The target is the energy transducer TonB from an unclassified Flavobacterium.

Target sequence: MYYNERADIKSEFPGGAEALERFIKENYKNPKTEITGRIHIGFVIEKDRTLSDIKVLGDMDHRAEAIQVLKISPKWTPAKIKNNPVRVVYTLPIAIN

Starting minibinder sequence: SEEEIEEEIEEAIEELEEFSSEEAKEMIEFAKKLVDADEEELIMILFYFYYVLEELKKEPNPNPKLIRIAKFLIKKALKRLEEAQ

Backbone model:
């Protein structure tokens, strides 16, 4: 298993970083609207391009919502090393306003 | 002390160098970054080793030395992250 930036061909959300930002904004429902800060989400992008093993560092009250948003994610583009699909770790900060 | 933490990380790197696997080589790269990482890098390193630790434990014949090193590096990353905040 590799960190995504190590891959020869990196995994990406469909449409790239801007599309990922829109996806998060549209689907993340902040359960406590007065809370601000940042959480960090880590997950595995599997060889079949699905997301698994979601972990959250930061405010525990937002963990369930962060996990739910990533479970409805479209498939990401596959990461490859030497033209072979590989599993990669990806990390994502989310600003909570 | 920071000097003590740096020495301990270098010792872990030397232990990892005894292995020839791609995973050990990548662990060395992240351990080296841990020495002078900023807060964002520390979070990245922490996630990396959490996932590596899970993979090591799930192997049919887990390597206890690699597991110990991964746990040690998580602890150092957490300590440095606390100091950065």
């Amino acid at each position: 298993m590799y960190y995504n930036e190590r891959a020869d061909i990196k995994s990406e959300f469909p449409g790239g970083a801007e599309a990922l930002e829109r996806f998060i904004k549209e689907n993340y429902k902040n359960p406590k609207t007065e809370i601000t800060g940042r959480i960090h989400i880590g997950f595995v992008i599997e060889k079949d391009r699905t997301l698994s093993d979601i972990k959250v560092l930061g405010d525990m009250d937002h963990r369930a919502e962060a996990i739910q948003v990533l479970k409805i994610s479209p498939k990401w583009t596959p990461a490859k090393i030497k033209n072979n699909p590989v599993r990669v770790v990806y990390t994502l900060p989310i600003a909570i306003n | 002390s920071e000097e003590e933490i740096e020495e301990e990380i270098e010792e872990a790197i030397e232990e990892l160098e005894e292995f020839s696997s791609e995973e050990a080589k990548e662990m060395i790269e992240f351990a080296k970054k841990l020495v002078d990482a900023d807060e964002e890098e520390l979070i990245m390193i922490l996630f990396y080793f959490y996932y590596v630790l899970e993979e090591l434990k799930k192997e049919p014949n887990p390597n206890p030395k690699l597991i110990r090193i991964a746990k040690f590096l998580i602890k150092k990353a957490l300590k440095r992250l606390e100091e950065a905040q």

All structures and binding effects described here are inferred by computation, not measured.

The first variant combines p.Glu26Leu, p.Phe30Trp, p.Phe47Leu and p.Tyr51Phe, and scores about level with the parent sequence, which is retained. In the binder's third helix, Phe51 keeps most contacts of Tyr51 but, lacking a hydroxyl, loses its hydrogen bonds to the backbone of target Gly42, Phe43 and Asp53. Leu47 still meets target His40, Leu57 and Thr91 but gives up Ile41, Gly42 and Lys55. In the second helix, Leu26 loses a backbone hydrogen bond to target Tyr3, while Trp30 gains a hydrogen bond to that residue. Gains and losses may cancel.

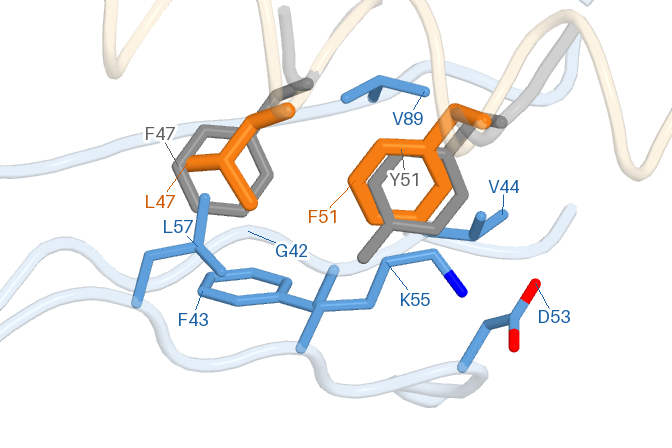
The p.Tyr51Phe and p.Phe47Leu substitutions near target Gly42, Phe43, Asp53 and Leu57, with old side chains in gray, new ones in orange and target residues in blue. In every panel, a dashed line is a polar contact in that particular model; the text follows the consensus of the predictions, so the two can differ.

The substitution p.Tyr51Trp is predicted to destabilize the complex. Tyr51 lies among target Met1, Gly42, Phe43, Val44, Asp53, Lys55 and Val89, whereas the tryptophan variant cannot be placed reliably. The larger indole may not fit this site.

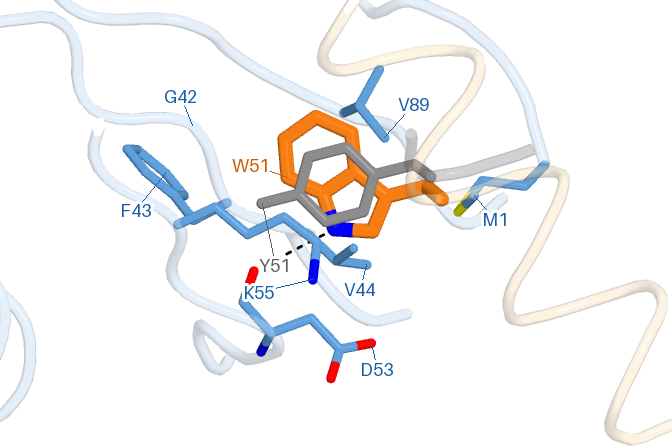
The p.Tyr51Trp substitution with target Met1, Gly42, Val44, Asp53 and Val89.

With p.Glu40Asp, the computed effect is neutral. Either acid at this third-helix position forms a salt bridge with target Arg38, suggesting that the pairing tolerates a shorter side chain.

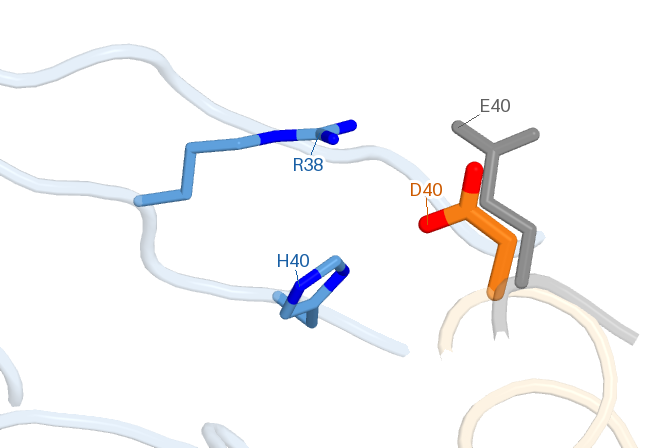
The p.Glu40Asp substitution beside target Arg38 and His40.

A variant carrying p.Glu26Lys, p.Phe30Gln, p.Glu40Gln and p.Phe47Met scores far below the parent sequence. No dependable binding mode emerges. The changes remove the charge paired with target Arg38, reverse the charge beside target Tyr2 and Tyr3, and replace the rings that met target Tyr3 and the strands around Gly42. No single substitution can be blamed.

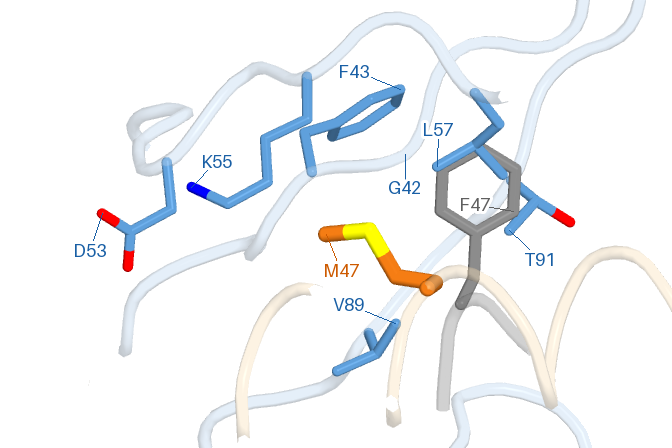
The p.Phe47Met substitution near target Gly42, Lys55, Leu57 and Thr91.

Next, p.Glu22Asp leaves predicted stability essentially unchanged. Both acids, in the second helix, only graze target Tyr2. Binder Glu26 loses its contact with that tyrosine, at no apparent cost.

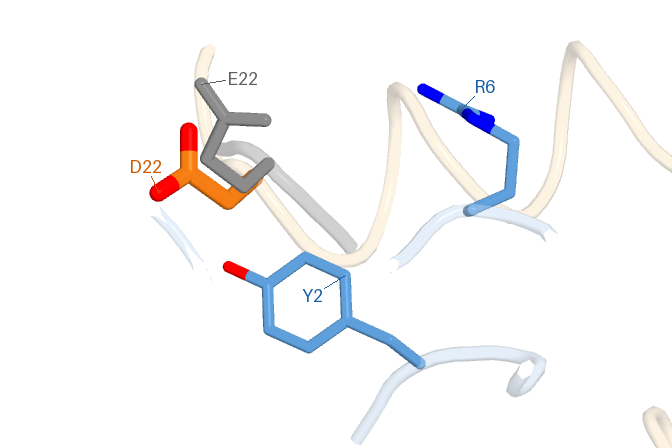
The p.Glu22Asp substitution near target Tyr2 and Arg6.

Together, p.Tyr51Glu and p.Glu54Met are computed to be strongly unfavorable. The variant's position on the target is uncertain. Glu51 would put a negative charge near target Asp53 in a site that held an aromatic ring, and Met54 cannot keep the salt bridge from Glu54 to target Lys55. Either change could contribute.

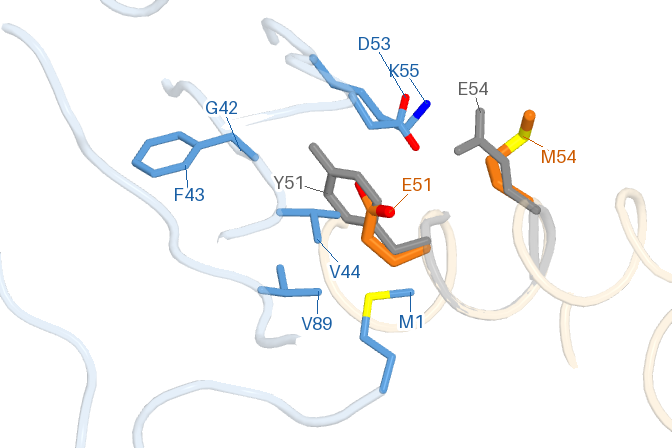
The p.Tyr51Glu and p.Glu54Met substitutions, laid onto the earlier design's pose, near target Gly42, Asp53 and Lys55.

The p.Ile43Asn variant scores on a par with the parent sequence. Asparagine rests against target His40 as isoleucine did, although binder Glu26 again loses touch with target Tyr2. This third-helix position does not appear to need a hydrophobic side chain.

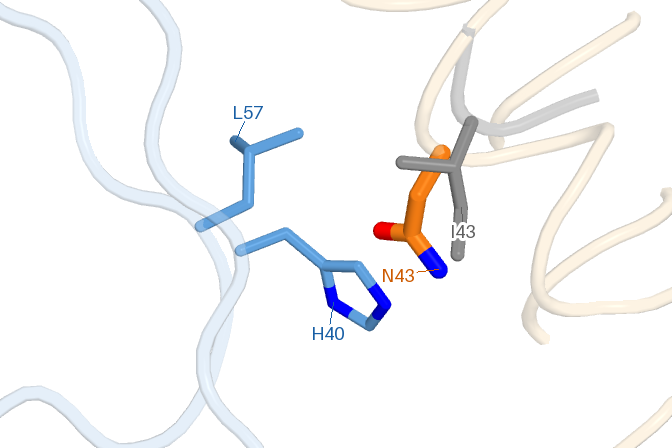
The p.Ile43Asn substitution beside target His40 and Leu57.

Introducing p.Phe47Trp is computed to be unfavorable. Phe47 spans target His40, Ile41, Gly42, Lys55, Leu57 and Thr91, but with tryptophan the model finds no convincing arrangement. There may be too little room against these strands for a double ring.

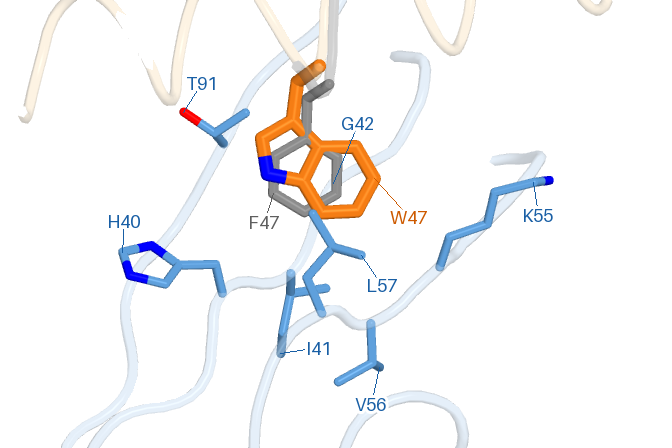
The p.Phe47Trp substitution near target His40, Gly42, Lys55, Leu57 and Thr91.

The combination of p.Glu26Phe, p.Met44Leu, p.Leu46Met and p.Phe47Asn is predicted to destabilize the complex greatly. With no trustworthy pose, the new contacts are unknown. Phe26 cannot make the side-chain hydrogen bond that Glu26 made to target Tyr3, and Asn47 brings a polar amide to a largely nonpolar contact. The changes at binder positions 44 and 46, which touched target Tyr3 and Leu57 respectively, are milder but may also contribute.

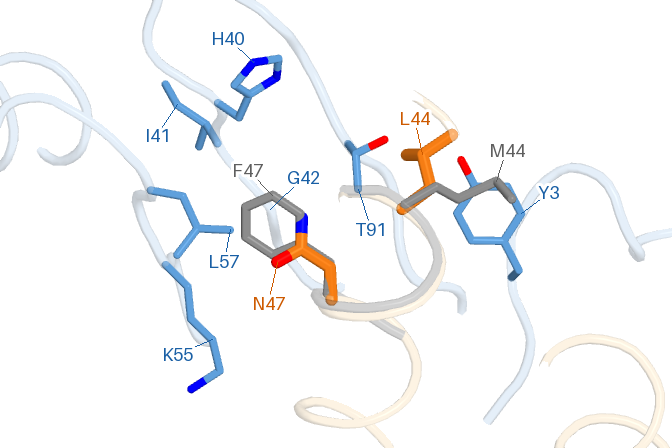
The p.Phe47Asn and p.Met44Leu substitutions, laid onto the earlier design's pose, near target Tyr3, His40, Leu57 and Thr91.

For p.Tyr50Leu, the prediction is little or no change. Leucine lies against target Lys55 from the third helix just as tyrosine did, so this contact seems not to require a ring. The starting design is still the parent sequence.

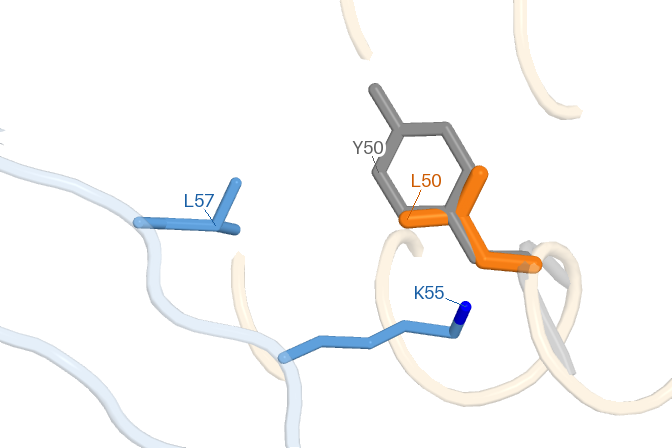
The p.Tyr50Leu substitution beside target Lys55 and Leu57.

A variant with p.Phe30Gln, p.Met44Gly, p.Glu55Asp and p.Lys76Ala scores above the parent sequence and replaces it. Gln30 and Gly44 only brush target Tyr3, which their predecessors contacted firmly. Asp55 keeps the salt bridge to target Arg87 but loses target Met1, and position 76, in the fourth helix, has no lasting contact before or after. Meanwhile, binder Glu29 gains a contact with target Arg6, and binder Tyr48 with target Tyr2. Removing bulk may let the target's N-terminal segment settle differently, though no substitution can be credited alone.

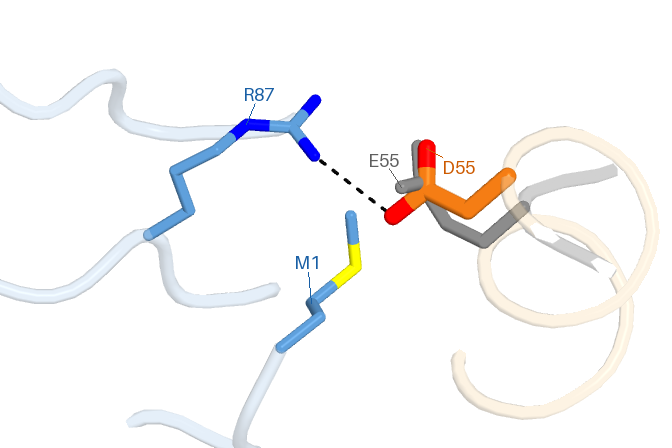
The p.Glu55Asp substitution with target Met1 and Arg87.

On this background, p.Tyr50Met is computed to be favorable and is carried forward. Methionine meets target Lys55, as tyrosine and leucine did, so the contacts do not explain the gain. Its flexible, unbranched chain may fit better along the lysine's hydrocarbon stem.

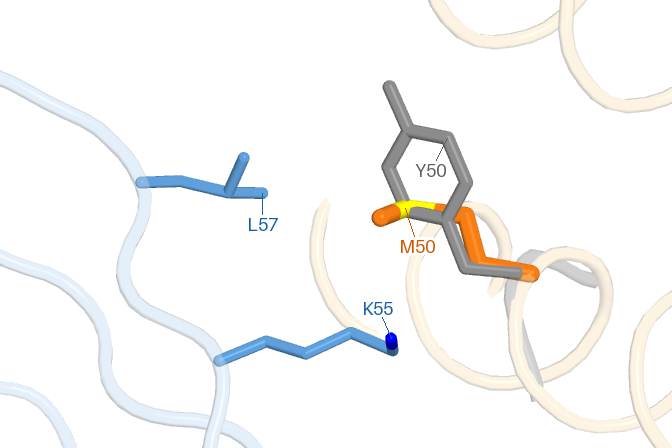
The p.Tyr50Met substitution beside target Lys55 and Leu57.

The p.Phe47Ile variant scores far below the parent sequence. Isoleucine keeps target Leu57 and Thr91 but loses His40, Ile41, Gly42 and Lys55. Leucine lost most of the same contacts in the first variant without a net penalty, so these losses alone do not account for the size of the drop.

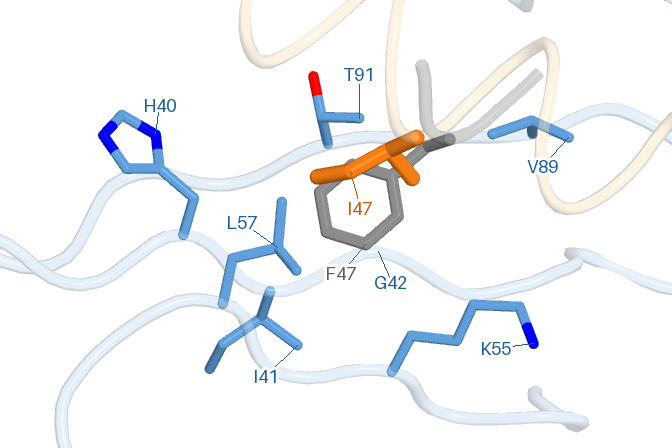
The p.Phe47Ile substitution near target His40, Gly42, Leu57 and Thr91.

Pairing p.Gly44Tyr with p.Glu54Gln is predicted to destabilize the complex. Tyr44 presses against target Tyr3 and Thr91, which glycine scarcely reached. Gln54 trades a salt bridge with target Lys55, and a like-charge approach to target Asp53, for hydrogen bonds to both. These contacts look reasonable and give no clear explanation, although renewed bulk at position 44 could be a cost.

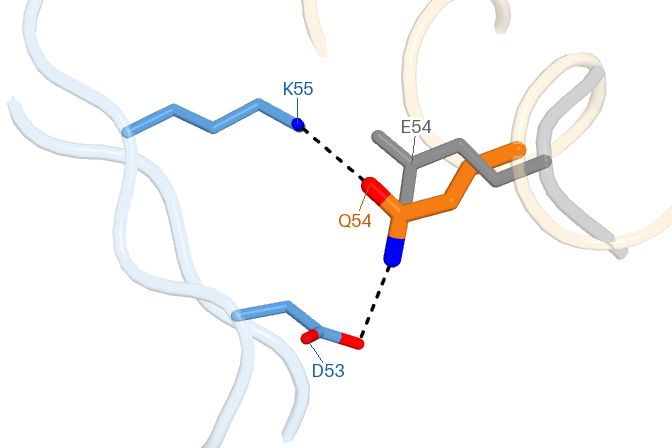
The p.Glu54Gln substitution beside target Asp53 and Lys55.

The substitution p.Gln30Val is predicted to stabilize the complex and enters the parent sequence. Glutamine only skimmed target Tyr3 and Arg6, whereas valine sits firmly against Tyr3, suggesting that a compact nonpolar group suits this spot. Binder Glu26 regains its hydrogen bond to the Tyr3 backbone, and binder Glu40 gains one to target His40. Binder Lys33 now lies against target Arg6 without their charges crowding, while binder Tyr51 loses target Met1.

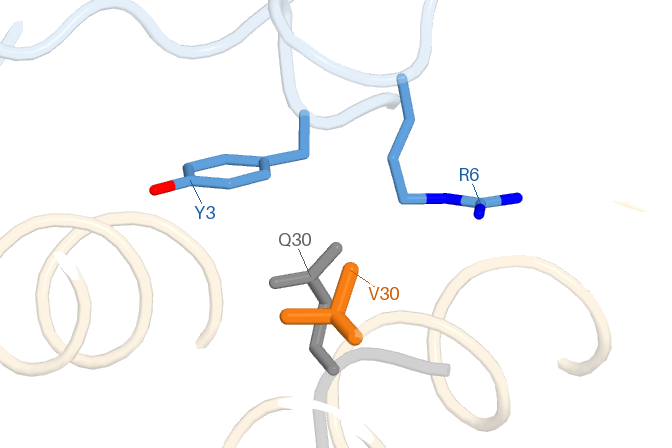
The p.Gln30Val substitution with target Tyr3 and Arg6.

With p.Lys33Leu, also in the second helix, the variant scores above the parent sequence and takes its place. Leucine keeps the contact with target Arg6 and adds one with target Tyr3. It probably helps by extending the nonpolar surface around the tyrosine and removing a positive charge beside the arginine.

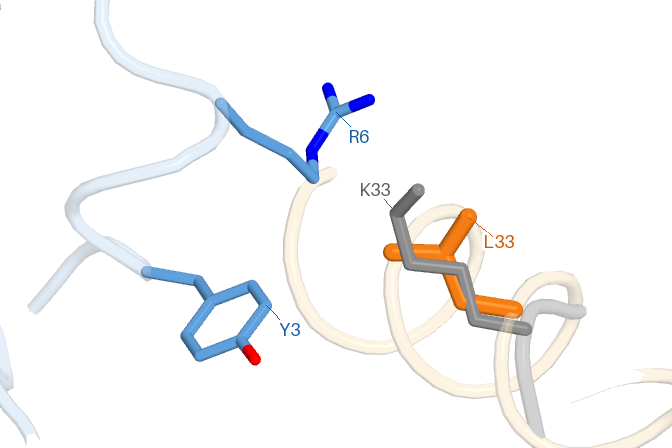
The p.Lys33Leu substitution with target Tyr3 and Arg6.

Combining p.Phe47Val with p.Asp55Glu is computed to be favorable, and both are kept. Of the phenylalanine's partners, valine retains only target Leu57. The restored Glu55 reaches target Met1 again while keeping its salt bridge to target Arg87. Binder Tyr51 also regains Met1, and binder Tyr48 shifts from Met1 to target Val89. These gains may outweigh the lost ring, but the two substitutions are not tested separately here. The contacts do not explain why valine is accommodated when isoleucine, in an earlier background, fared so poorly.

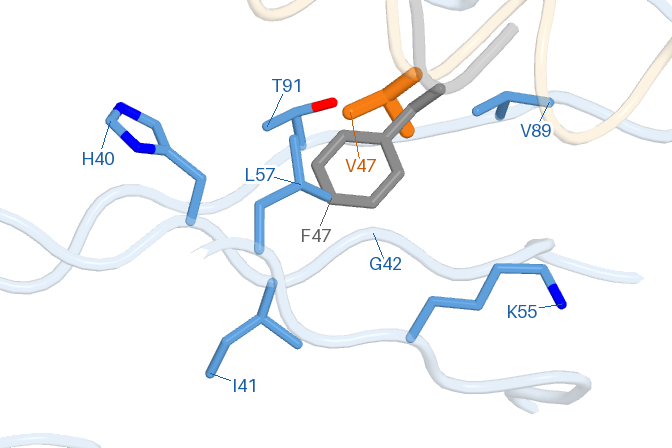
The p.Phe47Val substitution near target His40, Gly42, Leu57 and Val89.

The effect of p.Glu54Asn is computed to be negligible, and the parent sequence stands. Asparagine makes only glancing contact with target Lys55, losing the salt bridge but also the like-charge approach to target Asp53. The attraction and repulsion may have roughly balanced.

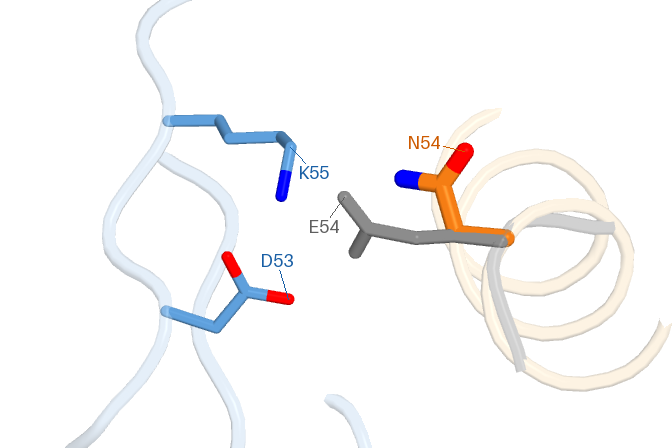
The p.Glu54Asn substitution beside target Asp53 and Lys55.

The best design overall carries p.Phe30Val, p.Lys33Leu, p.Met44Gly, p.Phe47Val, p.Tyr50Met and p.Lys76Ala. It scores far above the starting design, and its interface is predicted with confidence.

Final sequence: SEEEIEEEIEEAIEELEEFSSEEAKEMIEVAKLLVDADEEELIGILVYFMYVLEELKKEPNPNPKLIRIAKFLIKAALKRLEEAQ

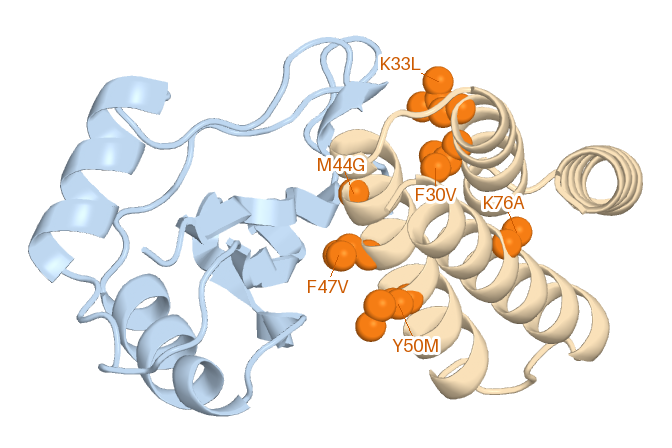
The whole final complex, with the target in pale blue, the binder in pale orange and side chains that differ from the start as orange spheres.

Against this target, the predictions favor a single aromatic ring at binder position 51, lying over the strands around target Gly42, Val44 and Val89. Tyrosine also hydrogen bonds to the backbone there, though phenylalanine is tolerated in one combination. Around target Tyr2, Tyr3 and Arg6, they favor modest nonpolar side chains, Val30 and Leu33, supported by binder Glu26, Glu29, Ile45 and Tyr48. The best design also keeps position 44 small and prefers methionine at 50, beside target Lys55.

Acids at binder positions 40 and 55 pair with target Arg38 and Arg87, while positions 22, 43 and 54 accept the aspartate or asparagine tried there. Position 47 is sensitive and appears to depend on context: phenylalanine serves, as does valine in the final background with Glu55. The predictions argue against tryptophan at 47 or 51, isoleucine at 47 and lysine at 33 next to target Arg6. Less certainly, since these appear only in combinations, they discourage an acid at 51, a polar residue at 47 and a bulky ring at 44.